Target: addiction module antidote protein of the HigA family, from Bacteria, with the sequence MDIYNPCHPGEILREEYLKPLGLSVTEAALKLGITRKTLSAIINERSGISPVMALKPAKAFNTTPDLWTGMQSQYDLWQAKQTTKLDDVQIMYG
Binder, starting design: SVIEKSRKTLAAIGAFRDLVKADPKSGEIYRSAANVENNYADFIDEFKKSDPSHSDMLKIQIAIVDFQVFQKQYPEALEVMAQ

Predicted complex (target, then binder):
């Protein structure tokens, strides 16, 4: 099933995982093994979470990596649906 | 309310996970998964009537993505749900 208007994974990381810990961006980036610039881009929703990146919050917060890649995929699909015209695509099944 | 429908959706996800873990070949898995989807639809309908920035959307999104990931880990459950 499709998720309605999903939040960017960076918002989820910021609000549900980092904010409860009270960590600064600098402290969180250090604990995630990434640069402050990389973390800032993610939590400010300027960059997505790649599969390589997904491994890091998965380890840090004891989630599956698939949670993070799944949230990114649902977000990207929703954004594509809002701006993509399919009038030139033909139905090829039953 | 948004809060009530959020809790119902989370409870439905929990019940689905418990059922699949207890009996991954149960004929009830399809109905349990449909109940998750129905409760999510009800939550979304209620959410659209309120402020879109409501924090319950974040928690529900995590739970729904986790529900989808969980379904993929049990191919037998997926096959039953496809029926």
């Amino acid at each position: 099933m499709d998720i309605y208007n999903p939040c960017h994974p960076g918002e989820i990381l910021r609000e549900e995982y980092l904010k409860p810990l009270g960590l600064s961006v600098t402290e969180a980036a250090l604990k995630l093994g990434i640069t402050r610039k990389t973390l800032s881009a993610i939590i400010n929703e300027r960059s997505g979470i790649s599969p390589v990146m997904a491994l890091k919050p998965a380890k840090a917060f004891n989630t599956t990596p698939d949670l993070w890649t799944g949230m990114q995929s649902q977000y990207d699909l929703w954004q594509a649906k809002q701006t993509t015209k399919l009038d030139d695509v033909q139905i090829m099944y039953g | 309310s948004v809060i009530e429908k959020s809790r119902k959706t989370l409870a439905a996800i929990g019940a689905f996970r418990d059922l699949v873990k207890a009996d991954p070949k149960s004929g009830e898995i399809y109905r349990s998964a449909a109940n998750v989807e129905n409760n999510y639809a009800d939550f979304i309908d209620e959410f659209k009537k309120s402020d879109p920035s409501h924090s319950d959307m974040l928690k529900i999104q995590i739970a729904i993505v986790d529900f989808q990931v969980f379904q993929k880990q049990y191919p037998e459950a997926l096959e039953v749900m496809a029926q």

The effects given here, like the structures, are what a structure prediction model leads us to expect, not measurements, and real binding may differ.

## Step 1: p.Gln61Arg

Owing to p.Gln61Arg, the complex is predicted to weaken severely. Gln61 sits in helix 3 of the binder, where it packs against target residues Ile3, Pro6, Cys7 and Ile12 and its side chain hydrogen-bonds to the backbone of Cys7. With Arg61 the model cannot settle on a reliable placement, so no new contacts can be read. A likely reason is that a larger, positively charged side chain sits poorly among mostly nonpolar neighbors. The working design keeps Gln61.

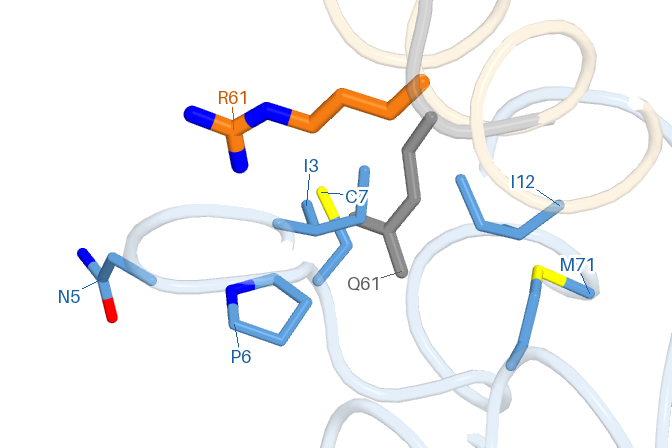
Close-up of p.Gln61Arg, with the old side chain in gray, the new one in orange and target residues, including Ile3, Cys7 and Ile12, in blue. Each close-up shows one of several predicted models, with close polar atoms joined by dashes; only those that persist from model to model count as bonds in the text.

## Step 2: p.Lys48Tyr

The substitution p.Lys48Tyr, in helix 2, appears to improve binding to the target, according to the model. Lys48 packs against target Tyr4. Tyr48 keeps that contact and adds a hydrogen bond to target Asn5, while the binder's Ile62 gains packing against target Tyr17. The aromatic ring of tyrosine probably suits a tyrosine neighbor better than a lysine chain does, and its hydroxyl can still serve a polar one. Tyr48 joins the working design.

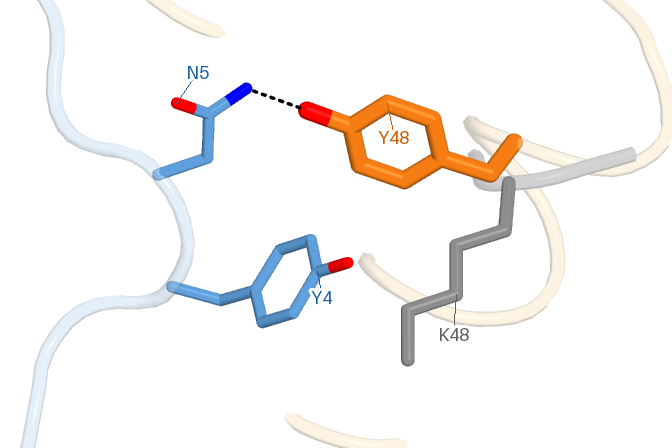
Close-up of p.Lys48Tyr beside target residues Tyr4 and Asn5.

## Step 3: p.Ile3Leu and p.Asp66Glu

Let's talk about p.Ile3Leu and p.Asp66Glu. Together they are predicted to help binding to the target. Residue 3 of the binder, in helix 1, has no steady target contact before or after. In helix 3, Asp66 only comes near target Leu67, whereas Glu66 packs against it, perhaps because its chain is longer.

Helix 2 also resettles: Ile44, Phe47 and Tyr48 now pack on target Met1, while Glu37 and Tyr40 let go of it and Tyr40 also leaves target Ile3. The two substitutions are not separated, so neither can claim the gain. Both are carried forward.

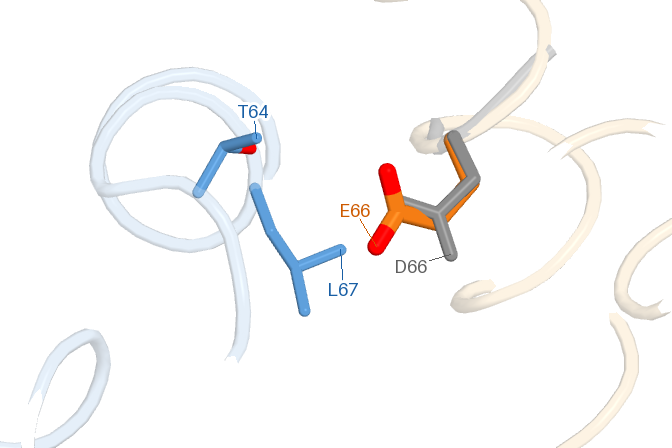
Close-up of p.Asp66Glu near target residues Thr64 and Leu67.

## Step 4: p.Arg17Phe

Owing to p.Arg17Phe, the complex is expected to weaken greatly. Arg17, in helix 1, lies close to target Thr64 without a firm contact, and Phe17 has no steady contact at all. The larger changes are elsewhere: Ile44, Phe47 and Tyr48 all lose their packing on target Met1, and Ile62 picks up target Leu67. Trading a charged side chain for a greasy one may disturb how the binder sits, but the contacts do not show how. Arg17 stays.

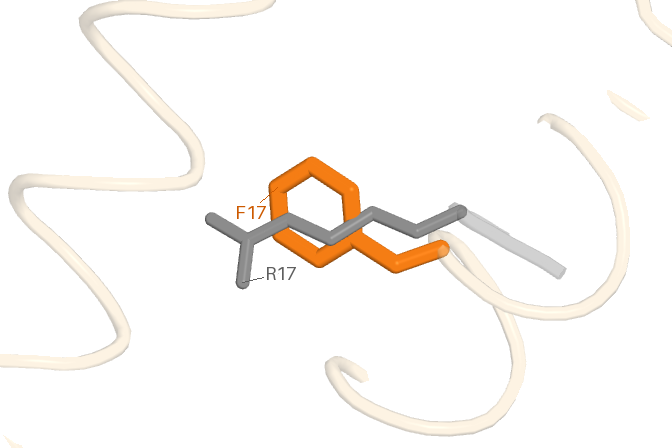
Close-up of p.Arg17Phe, with the old binder laid onto the new pose and no target residue near enough to be drawn.

## Step 5: p.Gln68Asp

The substitution p.Gln68Asp, in helix 3, appears to improve binding to the target in the model. Gln68 hovers near target Met1 and Gln74 without holding either firmly. Asp68 forms hydrogen bonds to both, reaching the backbone of Met1 and the residue Gln74. Ile44 loses its packing on Met1, evidently a tolerable price. The shorter, negatively charged side chain may simply suit this polar spot better. Asp68 enters the working design.

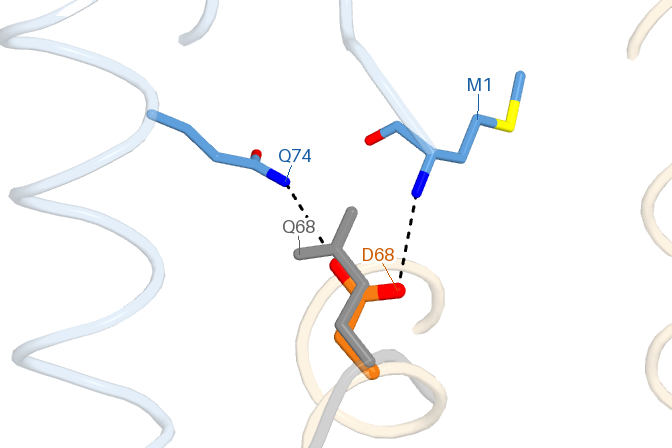
Close-up of p.Gln68Asp with target residues Met1 and Gln74.

## Step 6: p.Glu66Arg and p.Val69Leu

Let's talk about p.Glu66Arg and p.Val69Leu. As a pair they are predicted to hurt binding to the target badly. Both positions are in helix 3. Glu66 packs on target Leu67, and Val69 packs on target Asp66. With Arg66 and Leu69 present, the model offers no trustworthy arrangement of the complex. The pair reverses a charge and enlarges a small side chain, and either change could be the trouble; this step cannot tell them apart. Glu66 and Val69 remain.

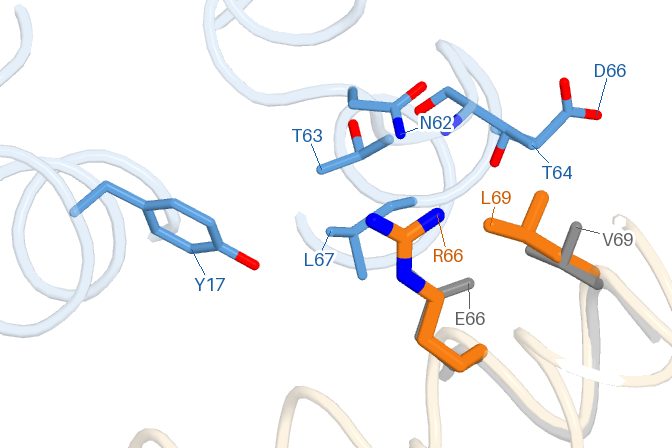
Close-up of p.Glu66Arg and p.Val69Leu, the variant laid onto the earlier design's pose, near target residues Asp66 and Leu67.

## Step 7: p.Ile64Tyr, p.Val65Pro, p.Glu66Arg and p.Gln73Arg

Owing to p.Ile64Tyr, p.Val65Pro, p.Glu66Arg and p.Gln73Arg, the complex is predicted to weaken drastically. All four are in helix 3. Ile64 packs on target Met1 and Ile3; Val65 on target Leu67, Gly70 and Met71; Glu66 on target Leu67; and Gln73 lies near target Thr64. None of the replacements can be placed with confidence. Proline is a poor fit inside a helix, so p.Val65Pro is a plausible contributor, though the group hides each share. All four are dropped.

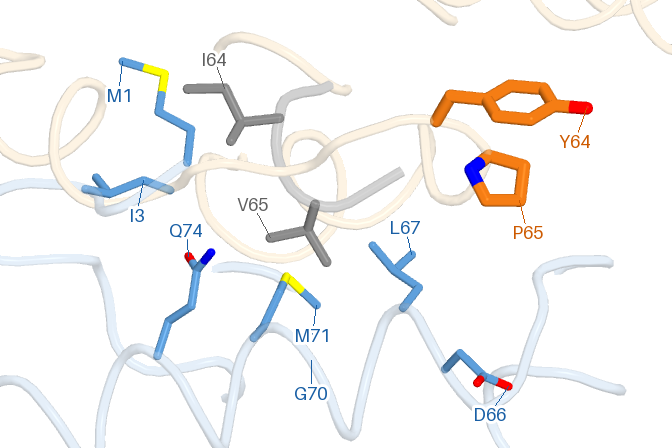
Close-up of p.Ile64Tyr and p.Val65Pro, the variant laid onto the earlier design's pose, near target residues Met1, Ile3, Leu67 and Met71.

## Step 8: p.Tyr48Lys and p.Val69Asn

The substitutions p.Tyr48Lys and p.Val69Asn appear to impair binding to the target severely, by the model's estimate. Tyr48 packs on target Met1, but Lys48 finds no steady partner. Asn69 still packs on target Asp66 and adds a hydrogen bond to its backbone.

Around them, Ser55 gains a hydrogen bond to target Glu16, while Phe47 loses Met1, and His54 and Leu58 lose target Glu11. The added polar bonds seemingly do not repay the lost packing. The working design retains Tyr48 and Val69.

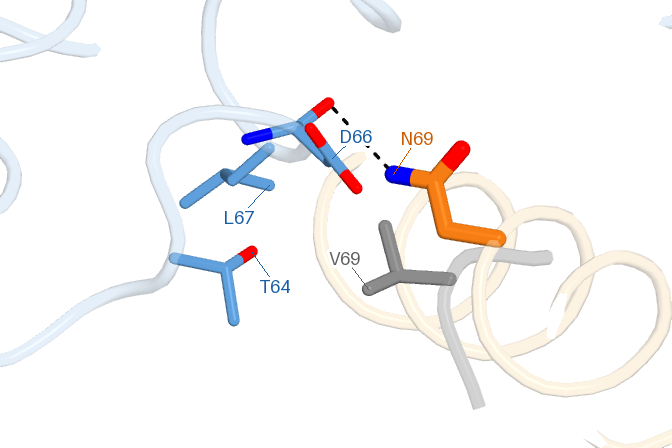
Close-up of p.Val69Asn near target residues Thr64, Asp66 and Leu67.

## Step 9: p.Ala22Lys, p.Lys49Val, p.Glu66Asp and p.Gln73Glu

Let's talk about p.Ala22Lys, p.Lys49Val, p.Glu66Asp and p.Gln73Glu. The set is predicted to hurt binding to the target very much. Ala22, in helix 1, and Lys49, in helix 2, have no steady target contact. Glu66 packs on target Leu67, and Gln73 sits near target Thr64. After the changes, the model gives no dependable pose. Asp66 is shorter than Glu66 and may lose its grip on Leu67, but the contacts cannot assign the damage. None of the four is kept.

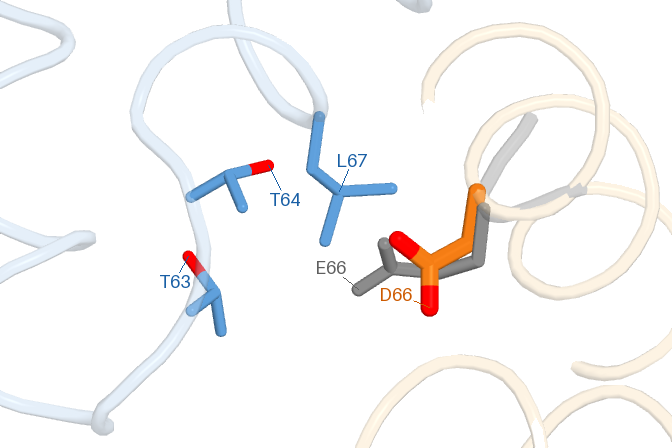
Close-up of p.Glu66Asp near target residues Thr63, Thr64 and Leu67.

## Step 10: p.Gly14Tyr

Owing to p.Gly14Tyr, the complex is expected to weaken substantially. Position 14 is in helix 1 and touches nothing on the target steadily, either as glycine or as tyrosine. The contacts therefore leave the result unexplained. One possibility is that a bulky ring, where there was no side chain at all, upsets the binder's own packing. Gly14 stays.

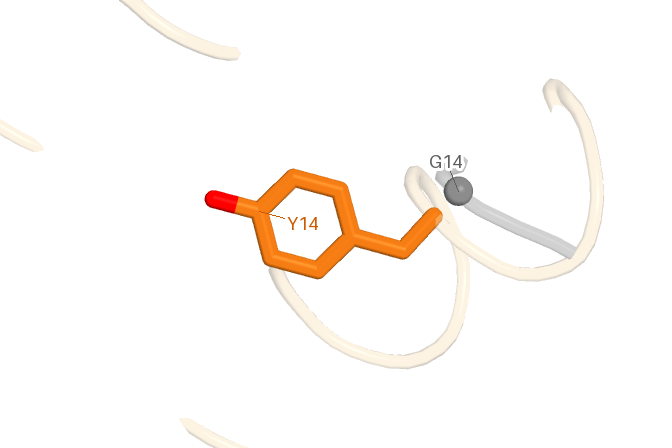
Close-up of p.Gly14Tyr, with the old binder laid onto the new pose and no target residue near enough to be drawn.

## Step 11: p.Glu46Asp, p.Ser55Lys, p.Gln61Thr and p.Gln73Glu

The substitutions p.Glu46Asp, p.Ser55Lys, p.Gln61Thr and p.Gln73Glu appear, in the model, to improve binding to the target. Residue 46, in helix 2, has no steady target contact in either form. In helix 3, Lys55 stays loosely near target Glu16, as Ser55 does, and Glu73 stays loosely near target Thr64.

The clearest change is at position 61. Gln61 packs on target Ile3, Pro6 and Cys7 and hydrogen-bonds to the backbone of Cys7; Thr61 packs on Ile3, Ile12 and Met71 instead. Asp68 loses its bond to Gln74. The smaller threonine may sit more easily among these nonpolar residues, but the four are untested singly. All are carried forward.

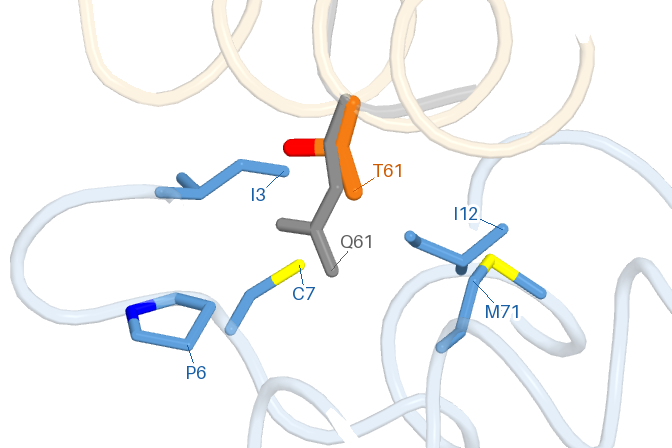
Close-up of p.Gln61Thr among target residues Ile3, Pro6, Cys7, Ile12 and Met71.

## Step 12: p.Glu66Val

Let's talk about p.Glu66Val. On its own, it is predicted to hurt binding to the target a great deal. Glu66 packs on target Leu67, while Val66 only grazes it. The whole pose shifts: Phe47 and Tyr48 lose target Met1, and Thr61 loses target Ile3. Valine's shorter side chain probably cannot cover Leu67 as glutamate's does, even though it is more greasy. Glu66 stays in the working design.

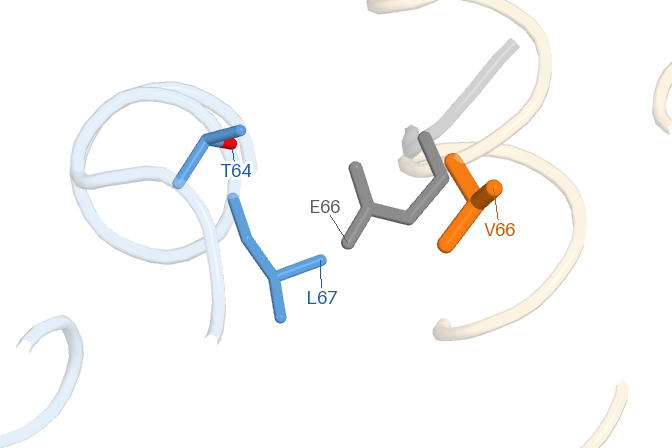
Close-up of p.Glu66Val near target residues Thr64 and Leu67.

## Step 13: p.Leu58Ile and p.Ile64Val

Owing to p.Leu58Ile and p.Ile64Val, the complex is predicted to weaken, though less dramatically than in many other steps. Both are in helix 3. Leu58 packs on target Cys7, Glu11, Ile12, Glu15 and Glu16; Ile58 loses Ile12 and Glu16. Val64 keeps target Ile3 but loses Met1.

Helix 2 compensates in part: Ile44 gains Met1, Phe47 exchanges Met1 for Ile3, and Tyr48 hydrogen-bonds to the backbone of target Asp2. Ile62 loses target Tyr17. Changed side-chain shape and size may leave the nonpolar surface less well covered. Leu58 and Ile64 are retained.

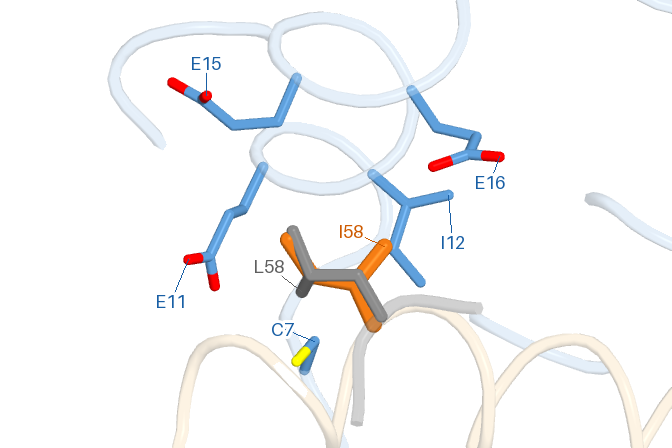
Close-up of p.Leu58Ile with target residues Cys7, Glu11, Ile12, Glu15 and Glu16.

## Step 14: p.Lys59Asn and p.Asp68Glu

The substitutions p.Lys59Asn and p.Asp68Glu, both in helix 3, appear to impair binding to the target heavily, as modelled. Lys59 packs on target Glu16 and forms a salt bridge with it; Asn59 merely lies nearby. Asp68 hydrogen-bonds to the backbone of target Met1, whereas Glu68 bonds to target Gln74 instead. Losing the positive charge opposite Glu16 is a likely cost, but the pair does not separate the two effects. Lys59 and Asp68 stay.

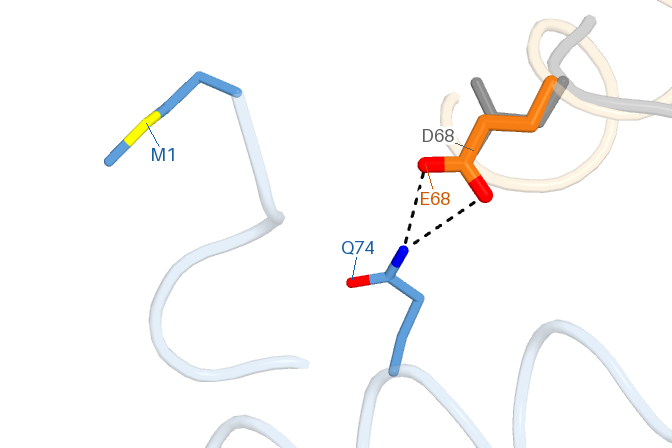
Close-up of p.Asp68Glu with target residues Met1 and Gln74.

## Step 15: p.Arg17Gly, p.Phe47Trp, p.Lys55Arg and p.Ile64Met

Let's talk about p.Arg17Gly, p.Phe47Trp, p.Lys55Arg and p.Ile64Met. Combined, they are predicted to hurt binding to the target severely. Arg17 lies near target Thr64, Phe47 packs on target Met1, Lys55 lies near target Glu16, and Ile64 packs on target Met1 and Ile3. The variant yields no pose worth trusting. Glycine tends to loosen a helix, which might matter at position 17, but nothing here isolates it. The working design is unchanged.

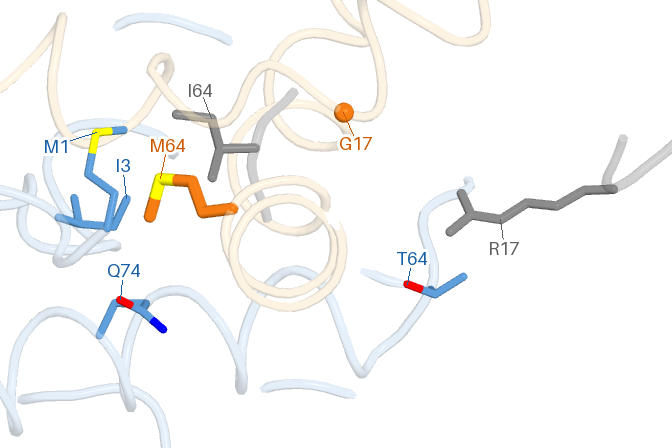
Close-up of p.Arg17Gly and p.Ile64Met near target residues Met1, Ile3, Thr64 and Gln74.

## Step 16: p.Lys59Trp

Owing to p.Lys59Trp, the complex is predicted to weaken markedly. Trp59 still packs on target Glu16 and hydrogen-bonds to it, but the salt bridge made by Lys59 is gone. Nearby, Ile44 gains target Met1 while Phe47 loses it, Thr61 loses target Ile3, and Ile62 loses target Tyr17. Tryptophan carries no charge to answer the glutamate, and its bulk may push neighbors aside. Lys59 is kept.

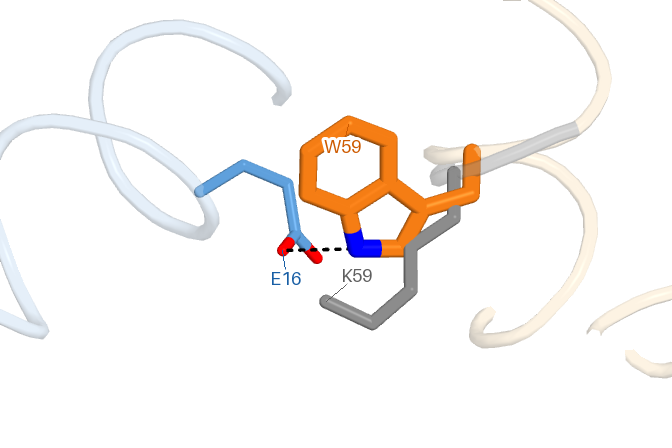
Close-up of p.Lys59Trp beside target residue Glu16.

## Step 17: p.Leu58Val

The substitution p.Leu58Val appears to impair binding to the target strongly, in the model's view. Val58 still packs on target Glu11, Ile12 and Glu16 but gives up Cys7 and Glu15, while Ile44 gains target Met1. Valine is smaller than leucine, so it probably fills this site less completely. Leu58 stays.

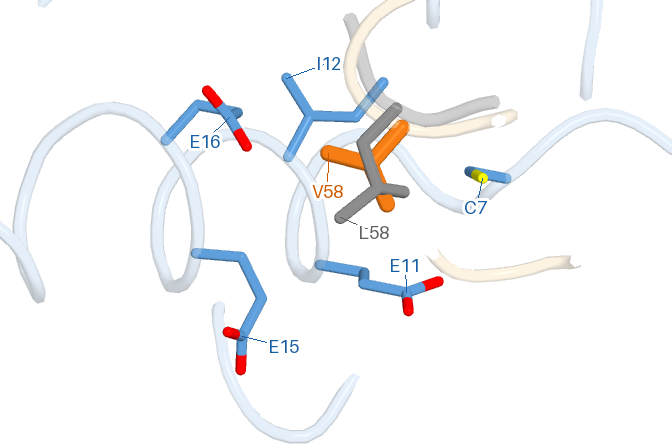
Close-up of p.Leu58Val with target residues Cys7, Glu11, Ile12, Glu15 and Glu16.

## The design that results

The best design is the one reached at step 11. It carries p.Ile3Leu, p.Glu46Asp, p.Lys48Tyr, p.Ser55Lys, p.Gln61Thr, p.Asp66Glu, p.Gln68Asp and p.Gln73Glu, and is predicted to bind far better than the starting design.

Binder, final design: SVLEKSRKTLAAIGAFRDLVKADPKSGEIYRSAANVENNYADFIDDFYKSDPSHKDMLKITIAIVEFDVFQKEYPEALEVMAQ

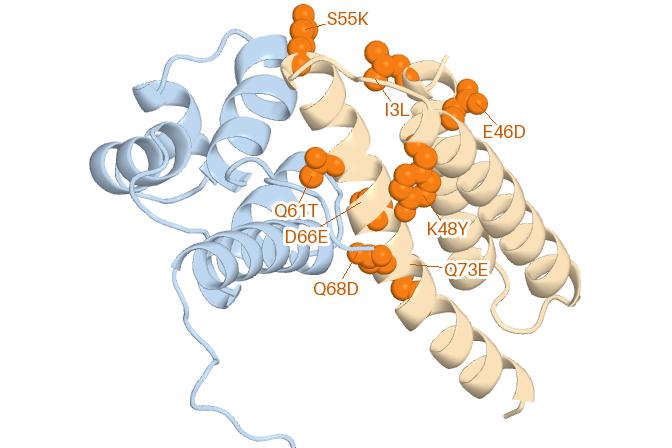
The whole final complex, with the target in pale blue, the binder in pale orange and the side chains that differ from the start shown as orange spheres.

## What this target wants from a binder

The predictions favor a binder whose helix 3 carries most of the interface, with helix 2 covering target Met1. Leucine is the side chain to keep at position 58, against target Cys7, Ile12 and the glutamates around them: valine alone does much worse, and isoleucine fares worse in a pair. Position 59 calls for lysine, whose charge answers target Glu16; tryptophan alone fails to replace it, and asparagine fails in a pair.

At position 66, glutamate is favored for packing on target Leu67. Valine alone costs a great deal, and arginine and aspartate appear only in groups that fare badly. At position 68, aspartate improves on glutamine by itself, while glutamate loses the Met1 contact within a losing pair. Tyrosine at position 48 is also a gain by itself, and returning to lysine goes badly alongside another change.

Position 61 seems to want something modest in size: threonine arrives with a winning group, and arginine alone is damaging. Keeping Ile64, Val65 and Val69 is the cautious choice, since they pack on the target and every replacement tried there loses, though always in company. Phe47, too, is best left alone, on similarly thin evidence.

What to avoid is extra bulk or positive charge at position 61, loss of charge at position 59, and proline within helix 3. Helix 1 deserves care as well: p.Arg17Phe and p.Gly14Tyr are each predicted to be very costly, although neither position holds the target firmly. A residue without a contact is not necessarily free to change.